The site on this target, a flavodoxin from Geoglobus, posed a mixed chemical problem: a helix rich in leucine and phenylalanine lay beside loops carrying both aromatic and positively charged side chains. Such a surface offers nonpolar area to bury, along with polar groups that are costly to bury without partners.

Target sequence: MAEVLFFSYTGNSKRIADAIAERFNLKVREIVPKLSLPYPAWLLLSFIPNLGVPVKEVEVRSDRVVLCFPKWTFNCPPVTSLIKSGTLRGRRVFLITTYGGWRGEQYLRGYAKMLERRGAKVEGMRLVKRSEVEDVLSDGGFFDDLEKFLGQRVK

Starting binder, a 68-residue minibinder: QFSIEEIFEEEMYEVLEALKPYMTEETYTLILESIKESDDPYSFFKSFYQILKDNNNKFFDPVKKFID

Predicted structure:
């Protein structure tokens, strides 16, 4: 079984998460911070590596998870908090991050390492530029990697 | 291929532009100068936070409890 978890502020990660869930008929769940912060506050917090901000409990029942979230400078604190909570322990994870075009690979590798230290298996990673979301979703190649991870073919 | 310092600067300009609507022109200029003068991310973060705090930017008040 598989499901999609996402965090999104500007809507780009949500757009991708919804498209994946629709394409593969998966449940989608939002990671929701307990604190309501304005965008500038989130961007400033993103300079603090490894900082977690409390999130509402997410009940994950699937062994495969697509985790979709934005890249901010050094950290996405709601996602960091979810990973540190152990919610993804023992699960297989495919990471997808929307970004501006800079330092995305380093960012995702950092999250992959954090996940594996917490008992998850990272089986895929994908970067999507915020400016290219619609182009990527129109391209069948994007979904091919997900087909392999999910064990599903899409016609 | 850009060096690590060049890549950091470009990303910081993107962050500054995203935040521009939330600050005065004077604050924007101070932060822009701080990007050019920063030696590492933590020096920039401290300057950035301090400039926003000194310019009475209430959108950053909630962040203080995570730093202090």
């Amino acid at each position: 079984m598989a499901e999609v978890l996402f965090f999104s502020y500007t809507g780009n990660s949500k757009r991708i998460a919804d498209a994946i869930a629709e394409r593969f008929n998966l449940k989608v769940r939002e990671i929701v911070p307990k604190l309501s912060l304005p965008y500038p506050a989130w961007l400033l917090l993103s300079f603090i590596p490894n900082l977690g901000v409390p999130v509402k409990e997410v009940e994950v029942r699937s062994d495969r998870v697509v985790l979709c979230f934005p890249k901010w400078t050094f950290n996405c604190p709601p996602v960091t908090s979810l990973i540190k909570s152990g919610t993804l322990r023992g699960r297989r994870v495919f990471l997808i991050t929307t970004y501006g075009g800079w330092r995305g690979e380093q960012y995702l590798r950092g999250y992959a390492k954090m996940l594996e230290r917490r008992g998850a298996k990272v089986e895929g990673m994908r970067l999507v530029k915020r400016s290219e979301v619609e182009d990527v979703l129109s391209d069948g190649g994007f979904f091919d990697d997900l087909e392999k991870f999910l064990g599903q073919r899409v016609k | 291929q850009f060096s690590i310092e060049e890549i950091f600067e470009e990303e910081m300009y993107e962050v500054l532009e995203a935040l521009k609507p939330y600050m005065t022109e004077e604050t924007y200029t101070l932060i822009l100068e701080s990007i050019k003068e920063s030696d590492d991310p933590y020096s920039f973060f401290k300057s950035f936070y301090q400039i926003l705090k000194d310019n009475n930017n209430k959108f950053f008040d909630p962040v203080k409890k995570f730093i202090d």

All structures and effects came from computation, and none was measured by experiment. Each step was compared with the working design, the best so far. Substitutions were always in the binder, and the residues they touched were the target's.

## Step 1: positions 4 and 49

I became E at position 4 and Y became F at position 49, in a binder that could not yet be placed reliably on the target. The variant ranked better and became the working design. F49 lay against the target's L44 and F47, while E4 found no lasting partner. Dropping the tyrosine hydroxyl may have suited this nonpolar patch, though neither change was tested alone.

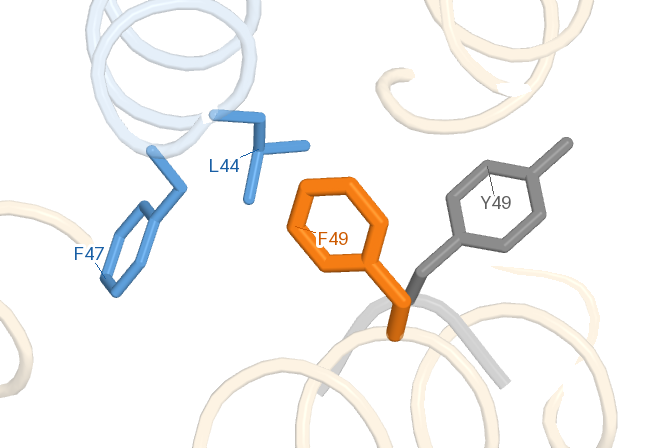
Y to F at position 49 near target L44 and F47, with the old side chain gray, the new one orange and target residues blue. Dashes in these pictures mark polar contacts in a single prediction; a bond that most other predictions lack is treated as absent in the text.

## Step 2: positions 11 and 59

The substitutions were E to D at position 11 and F to L at position 59. E11 had formed salt bridges with K71 and R103 and touched W102; F59 had covered P38 and P40. The design ranked worse and was dropped. Its placement became uncertain, so contacts could not explain the result.

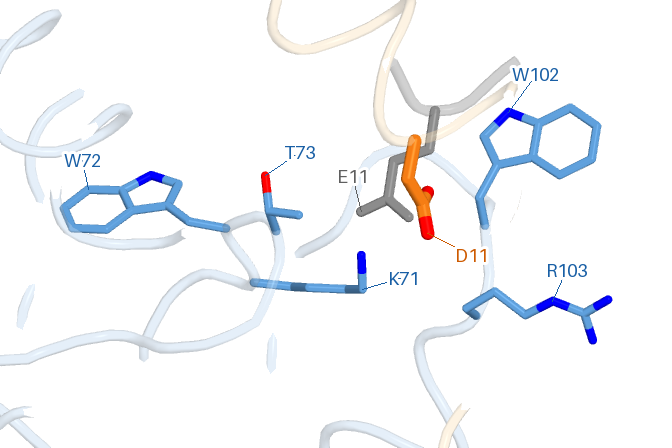
E to D at position 11, with target K71, W102 and R103.

## Step 3: positions 19 and 67

L went to I at position 19, which had rested on P40 and L43, and I went to Q at position 67, which had grazed I48. The variant ranked far lower, with no dependable binding geometry. Branching near the helix backbone at 19 or added polarity at 67 could have been responsible.

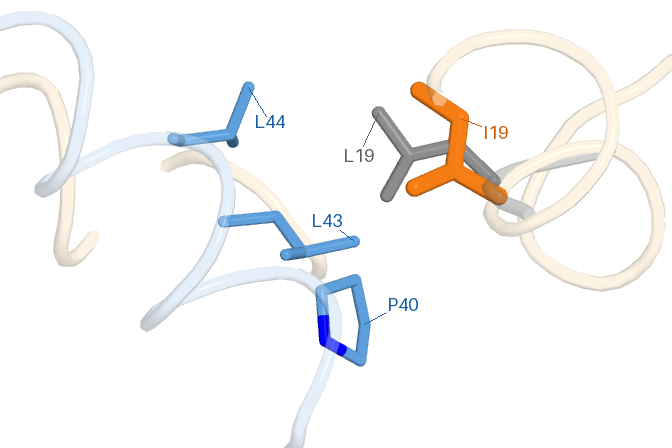
L to I at position 19, overlaid on the earlier pose, with target P40, L43 and L44.

## Step 4: positions 7, 45 and 62

This step changed I to E at position 7, F to R at position 45 and P to M at position 62. I7 had touched W102 and R103, F45 had met F47, and P62 had brushed L37 and A41. Predicted affinity rose sharply, and all three were carried forward.

R45 hydrogen-bonded to the backbone of F47 and lay along F47, P49 and F74. E7 touched G101 and W102, and M62 reached P38. Binder E4 took over the R103 salt bridge from E11, while binder M12 and P41 gained T73 and W102, respectively. The new hydrogen bond, extra acidity near a basic loop and removal of a helical proline were all plausible contributors.

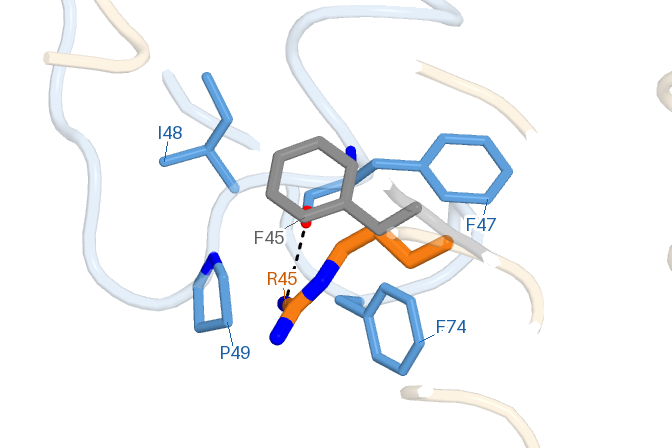
F to R at position 45, with target F47, P49 and F74.

## Step 5: positions 12 and 63

M was changed to Q at position 12, and V to T at position 63. M12 had contacted F47 and T73; V63 had sat against A41, L44 and L45. The result was expected to be a weaker binder and was set aside. Q12 held no steady contact and T63 lost L44, suggesting that polar groups served these largely nonpolar spots poorly.

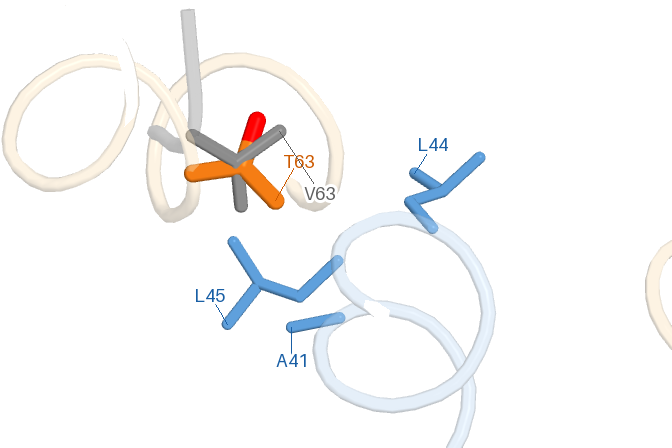
V to T at position 63, with target A41, L44 and L45.

## Step 6: positions 15 and 44

V to I at position 15 came with F to R at position 44. Both old residues had leaned on F47. The design ranked far worse and could no longer be positioned with confidence. Crowding or a buried charge beside that ring may have been the cause.

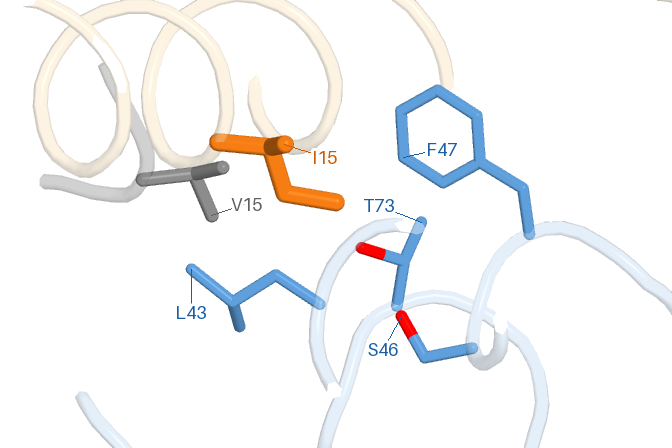
V to I at position 15, with target L43, F47 and T73.

## Step 7: positions 19 and 42

L became M at position 19, previously against P40 and L43, and Y became K at position 42, previously just within reach of F74 and R103. Predicted affinity rose, making this the working design. M19 kept P40 and exchanged L43 for L44, K42 had no stable partner, and binder F66 moved from L51 to L35. Flexible, unbranched methionine may have fitted the target helix better, although the lysine could also have contributed.

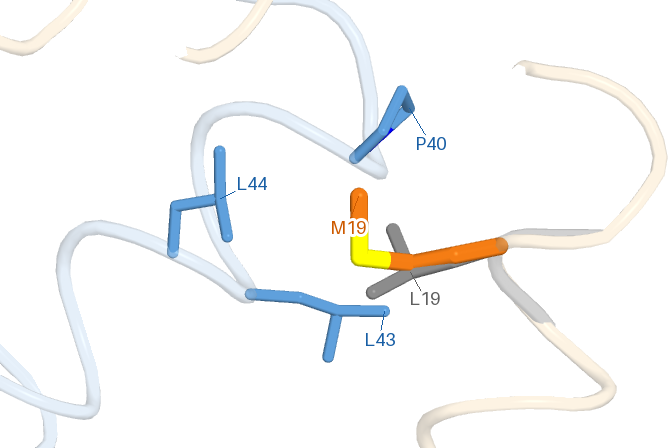
L to M at position 19, with target P40, L43 and L44.

## Step 8: positions 12, 18 and 30

The substitutions were M to Q at position 12, A to G at position 18 and L to Q at position 30. M12 had touched F47 and T73, A18 had skimmed Y39 and L43, and L30 had no regular partner. The variant ranked lower and was discarded. Q12 again lost its contacts, and binder F8 and P41 left W102, which a new salt bridge from E7 to R103 apparently did not offset. Glycine may also have loosened the helix.

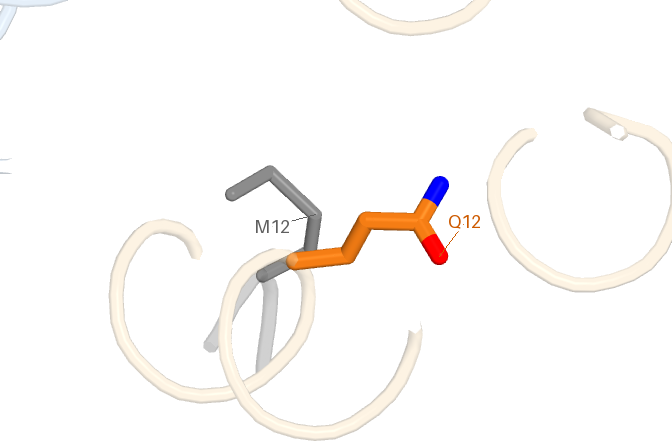
M to Q at position 12, with the old binder overlaid on the new pose and no target residue near enough to draw.

## Step 9: positions 11 and 15

E went to D at position 11, which had paired with K71 and touched W102, and V went to T at position 15, beside F47. Predicted affinity fell. D11 kept K71, and T15 kept F47 while adding a hydrogen bond to T73. However, binder positions 7 and 11 lost W102 and E4 lost R103, probably outweighing that bond.

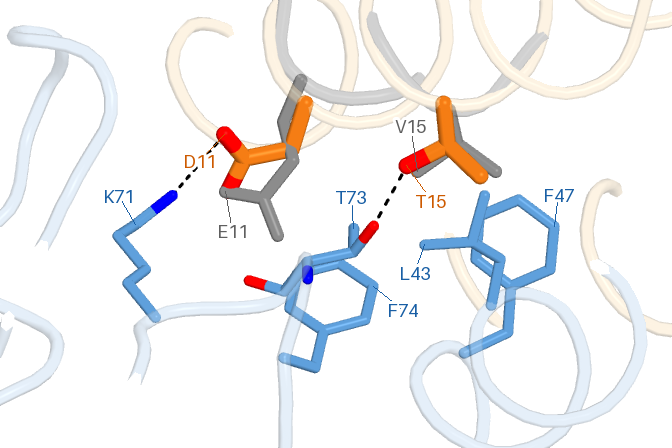
E to D at position 11 and V to T at position 15, with the old binder overlaid on the new pose, near target F47, K71 and T73.

## Step 10: positions 11 and 12

E to W at position 11 was combined with M to R at position 12, replacing the residues that met K71 and W102, and F47 and T73, respectively. The ranking was essentially unchanged, and the working design stayed. W11 spread over T73, F74 and W102, while R12 made no lasting contact. Aromatic burial may have balanced the losses, which included the K71 and R130 salt bridges and binder R45's hydrogen bond.

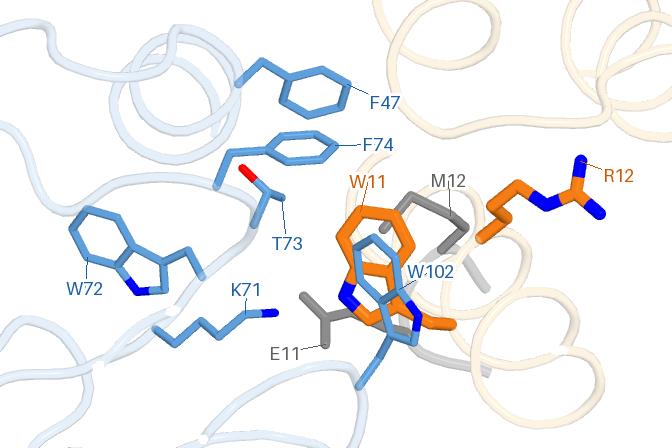
E to W at position 11 and M to R at position 12, with target F47, K71, T73, F74 and W102.

## Step 11: positions 8, 35 and 67

F became M at position 8, and I became L at positions 35 and 67. F8 had touched W102, I67 had touched I48, and I35 had no steady partner. The variant was expected to be a much weaker binder. All three positions kept the same contact pattern, leaving the drop unexplained.

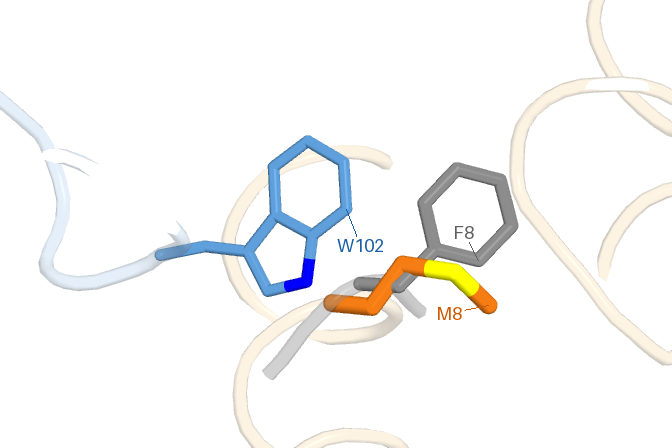
F to M at position 8, with target W102.

## Step 12: positions 11 and 44

This step changed E to D at position 11, next to K71 and W102, and F to L at position 44, next to F47. It ranked worse. D11 bridged both K71 and R103, but L44 of the binder fell short of F47, and binder positions 7, 8 and 11 all left W102. Extra charge pairing seemed a poor trade for covering those rings.

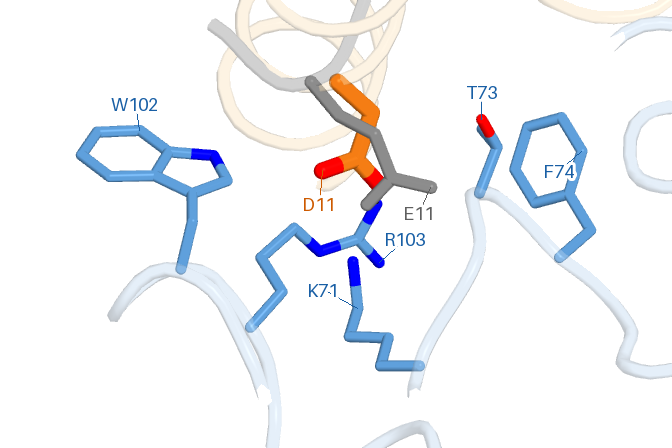
E to D at position 11, with the old binder overlaid on the new pose, near target K71, W102 and R103.

## Step 13: positions 8 and 18

F went to Y at position 8, against W102, and A went to G at position 18, lightly touching Y39 and L43. Predicted affinity fell. Y8 still met W102, whereas G18 lost its faint contacts. The added hydroxyl or glycine's low helix propensity could have been the cost.

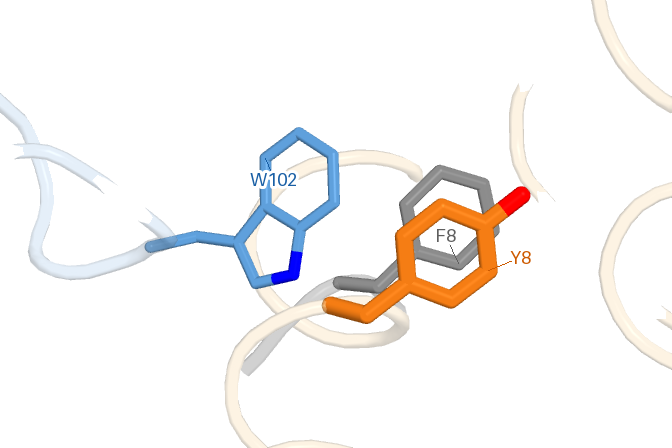
F to Y at position 8, with target W102.

## Step 14: positions 7, 14 and 45

The substitutions were E to V at position 7, E to D at position 14 and R to Q at position 45. E7 had touched W102, E14 had paired with R130, and R45 had contacted P49 and F47, including its backbone. The design ranked lower. V7 kept W102 and Q45 kept the backbone hydrogen bond, but R130 and P49 were lost, plausibly because the shorter side chains lacked reach.

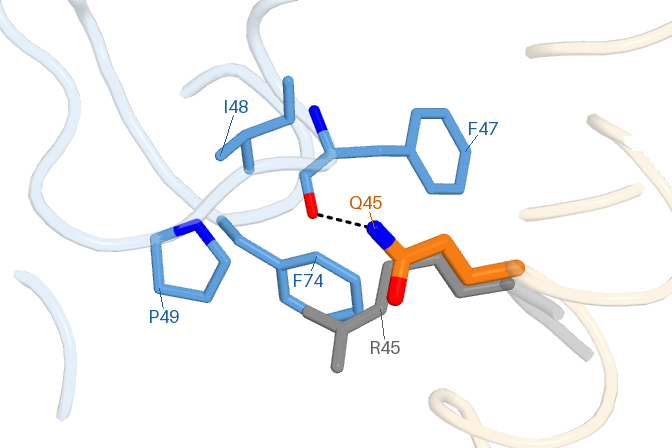
R to Q at position 45, with target F47 and P49.

## Step 15: positions 11, 45 and 62

E became Q at position 11, R became F at position 45 and M became Y at position 62. The old residues had engaged K71 and W102, F47 and P49, and P38, respectively. Predicted affinity fell steeply. Y62 added L37 and A41, but Q11 lost the salt bridge and F45 lost both P49 and the backbone hydrogen bond. Removing these polar anchors together was a likely cause.

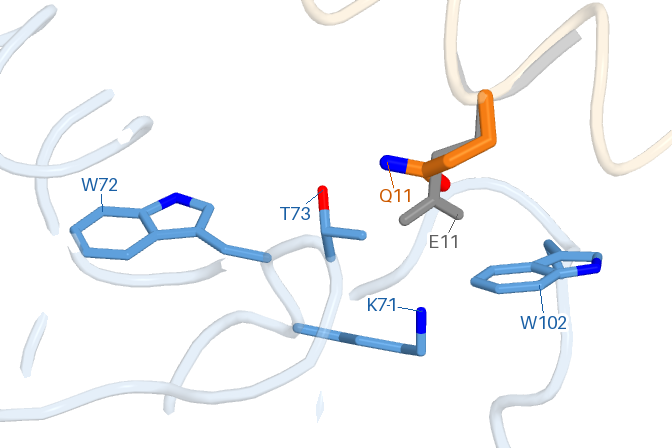
E to Q at position 11, with target K71 and W102.

## Step 16: position 59

F was changed to L at position 59, where the ring had covered P38 and P40. The variant ranked higher and became the working design. L59 settled against P40 and A41, binder E11 gained a hydrogen bond to T73, and binder F66 regained L51, although F49 lost I48. The smaller side chain may have let the helices seat better. This isolated gain suggested that aspartate, or the different background, explained step 2.

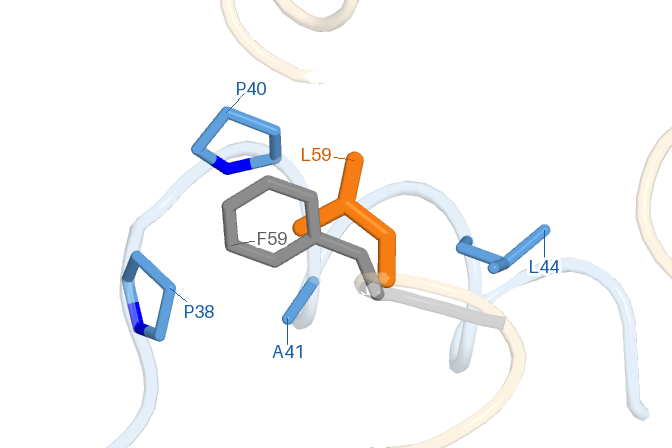
F to L at position 59, with target P38, P40 and A41.

## Step 17: position 48

F went to L at position 48, which had rested on the target's L44 and F47. Predicted affinity held about level, and the substitution was not kept. L48 retained both partners amid small shifts elsewhere, implying that nonpolar bulk mattered more here than an aromatic ring.

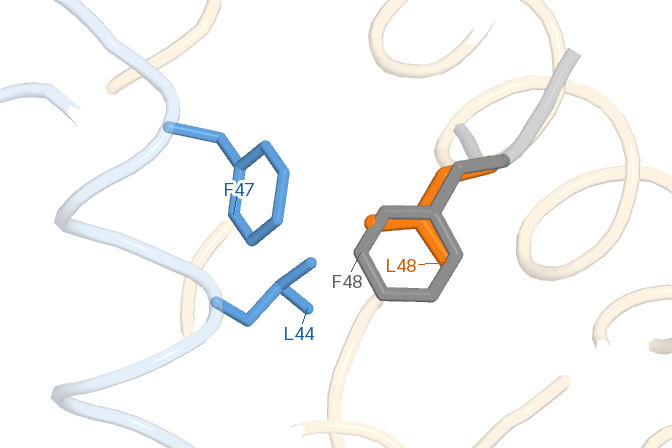
F to L at position 48, with target L44 and F47.

## What the predictions favored

The best design came from step 16 and combined the substitutions of steps 1, 4, 7 and 16. It ranked far better than the start, with a confidently modelled interface.

Final binder: QFSEEEEFEEEMYEVLEAMKPYMTEETYTLILESIKESDDPKSFRKSFFQILKDNNNKLFDMVKKFID

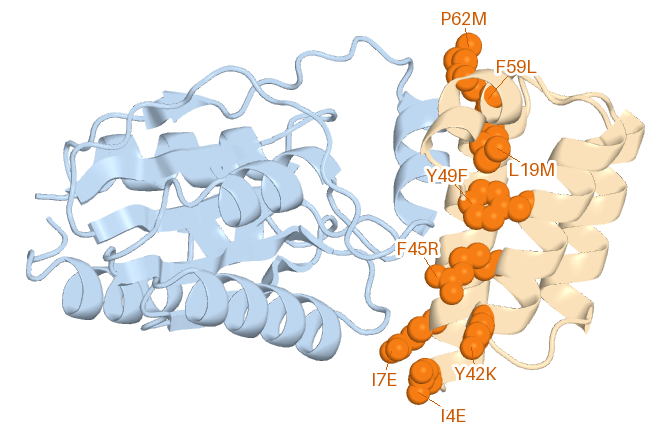
The final complex, with the target pale blue, the binder pale orange and side chains that differ from the start as orange spheres.

The predictions favored nonpolar coverage of the target's stretch from P38 to I48. Binder M12, V15, F44, F48 and F49 surrounded F47, while M19, L59, M62, V63, F66 and I67 extended the patch. Leucine beat phenylalanine at 59 and matched it at 48.

Around this core, the models favored binder F8 against W102, glutamates at 4, 11 and 14 facing R103, K71 and R130, and arginine at 45 reaching the F47 backbone. Tryptophan at 11 was tolerated in one combination.

Designs ranked lower when they carried aspartate at 11 or 14, glutamine at 12, threonine at 15 or 63, glycine at 18, or replacements for F8, F44, R45 or I67. These all came in combinations, so individual blame remained uncertain. Overall, the predictions argued against shortening the charged side chains or gaining polar contacts at the expense of covering F47 and W102.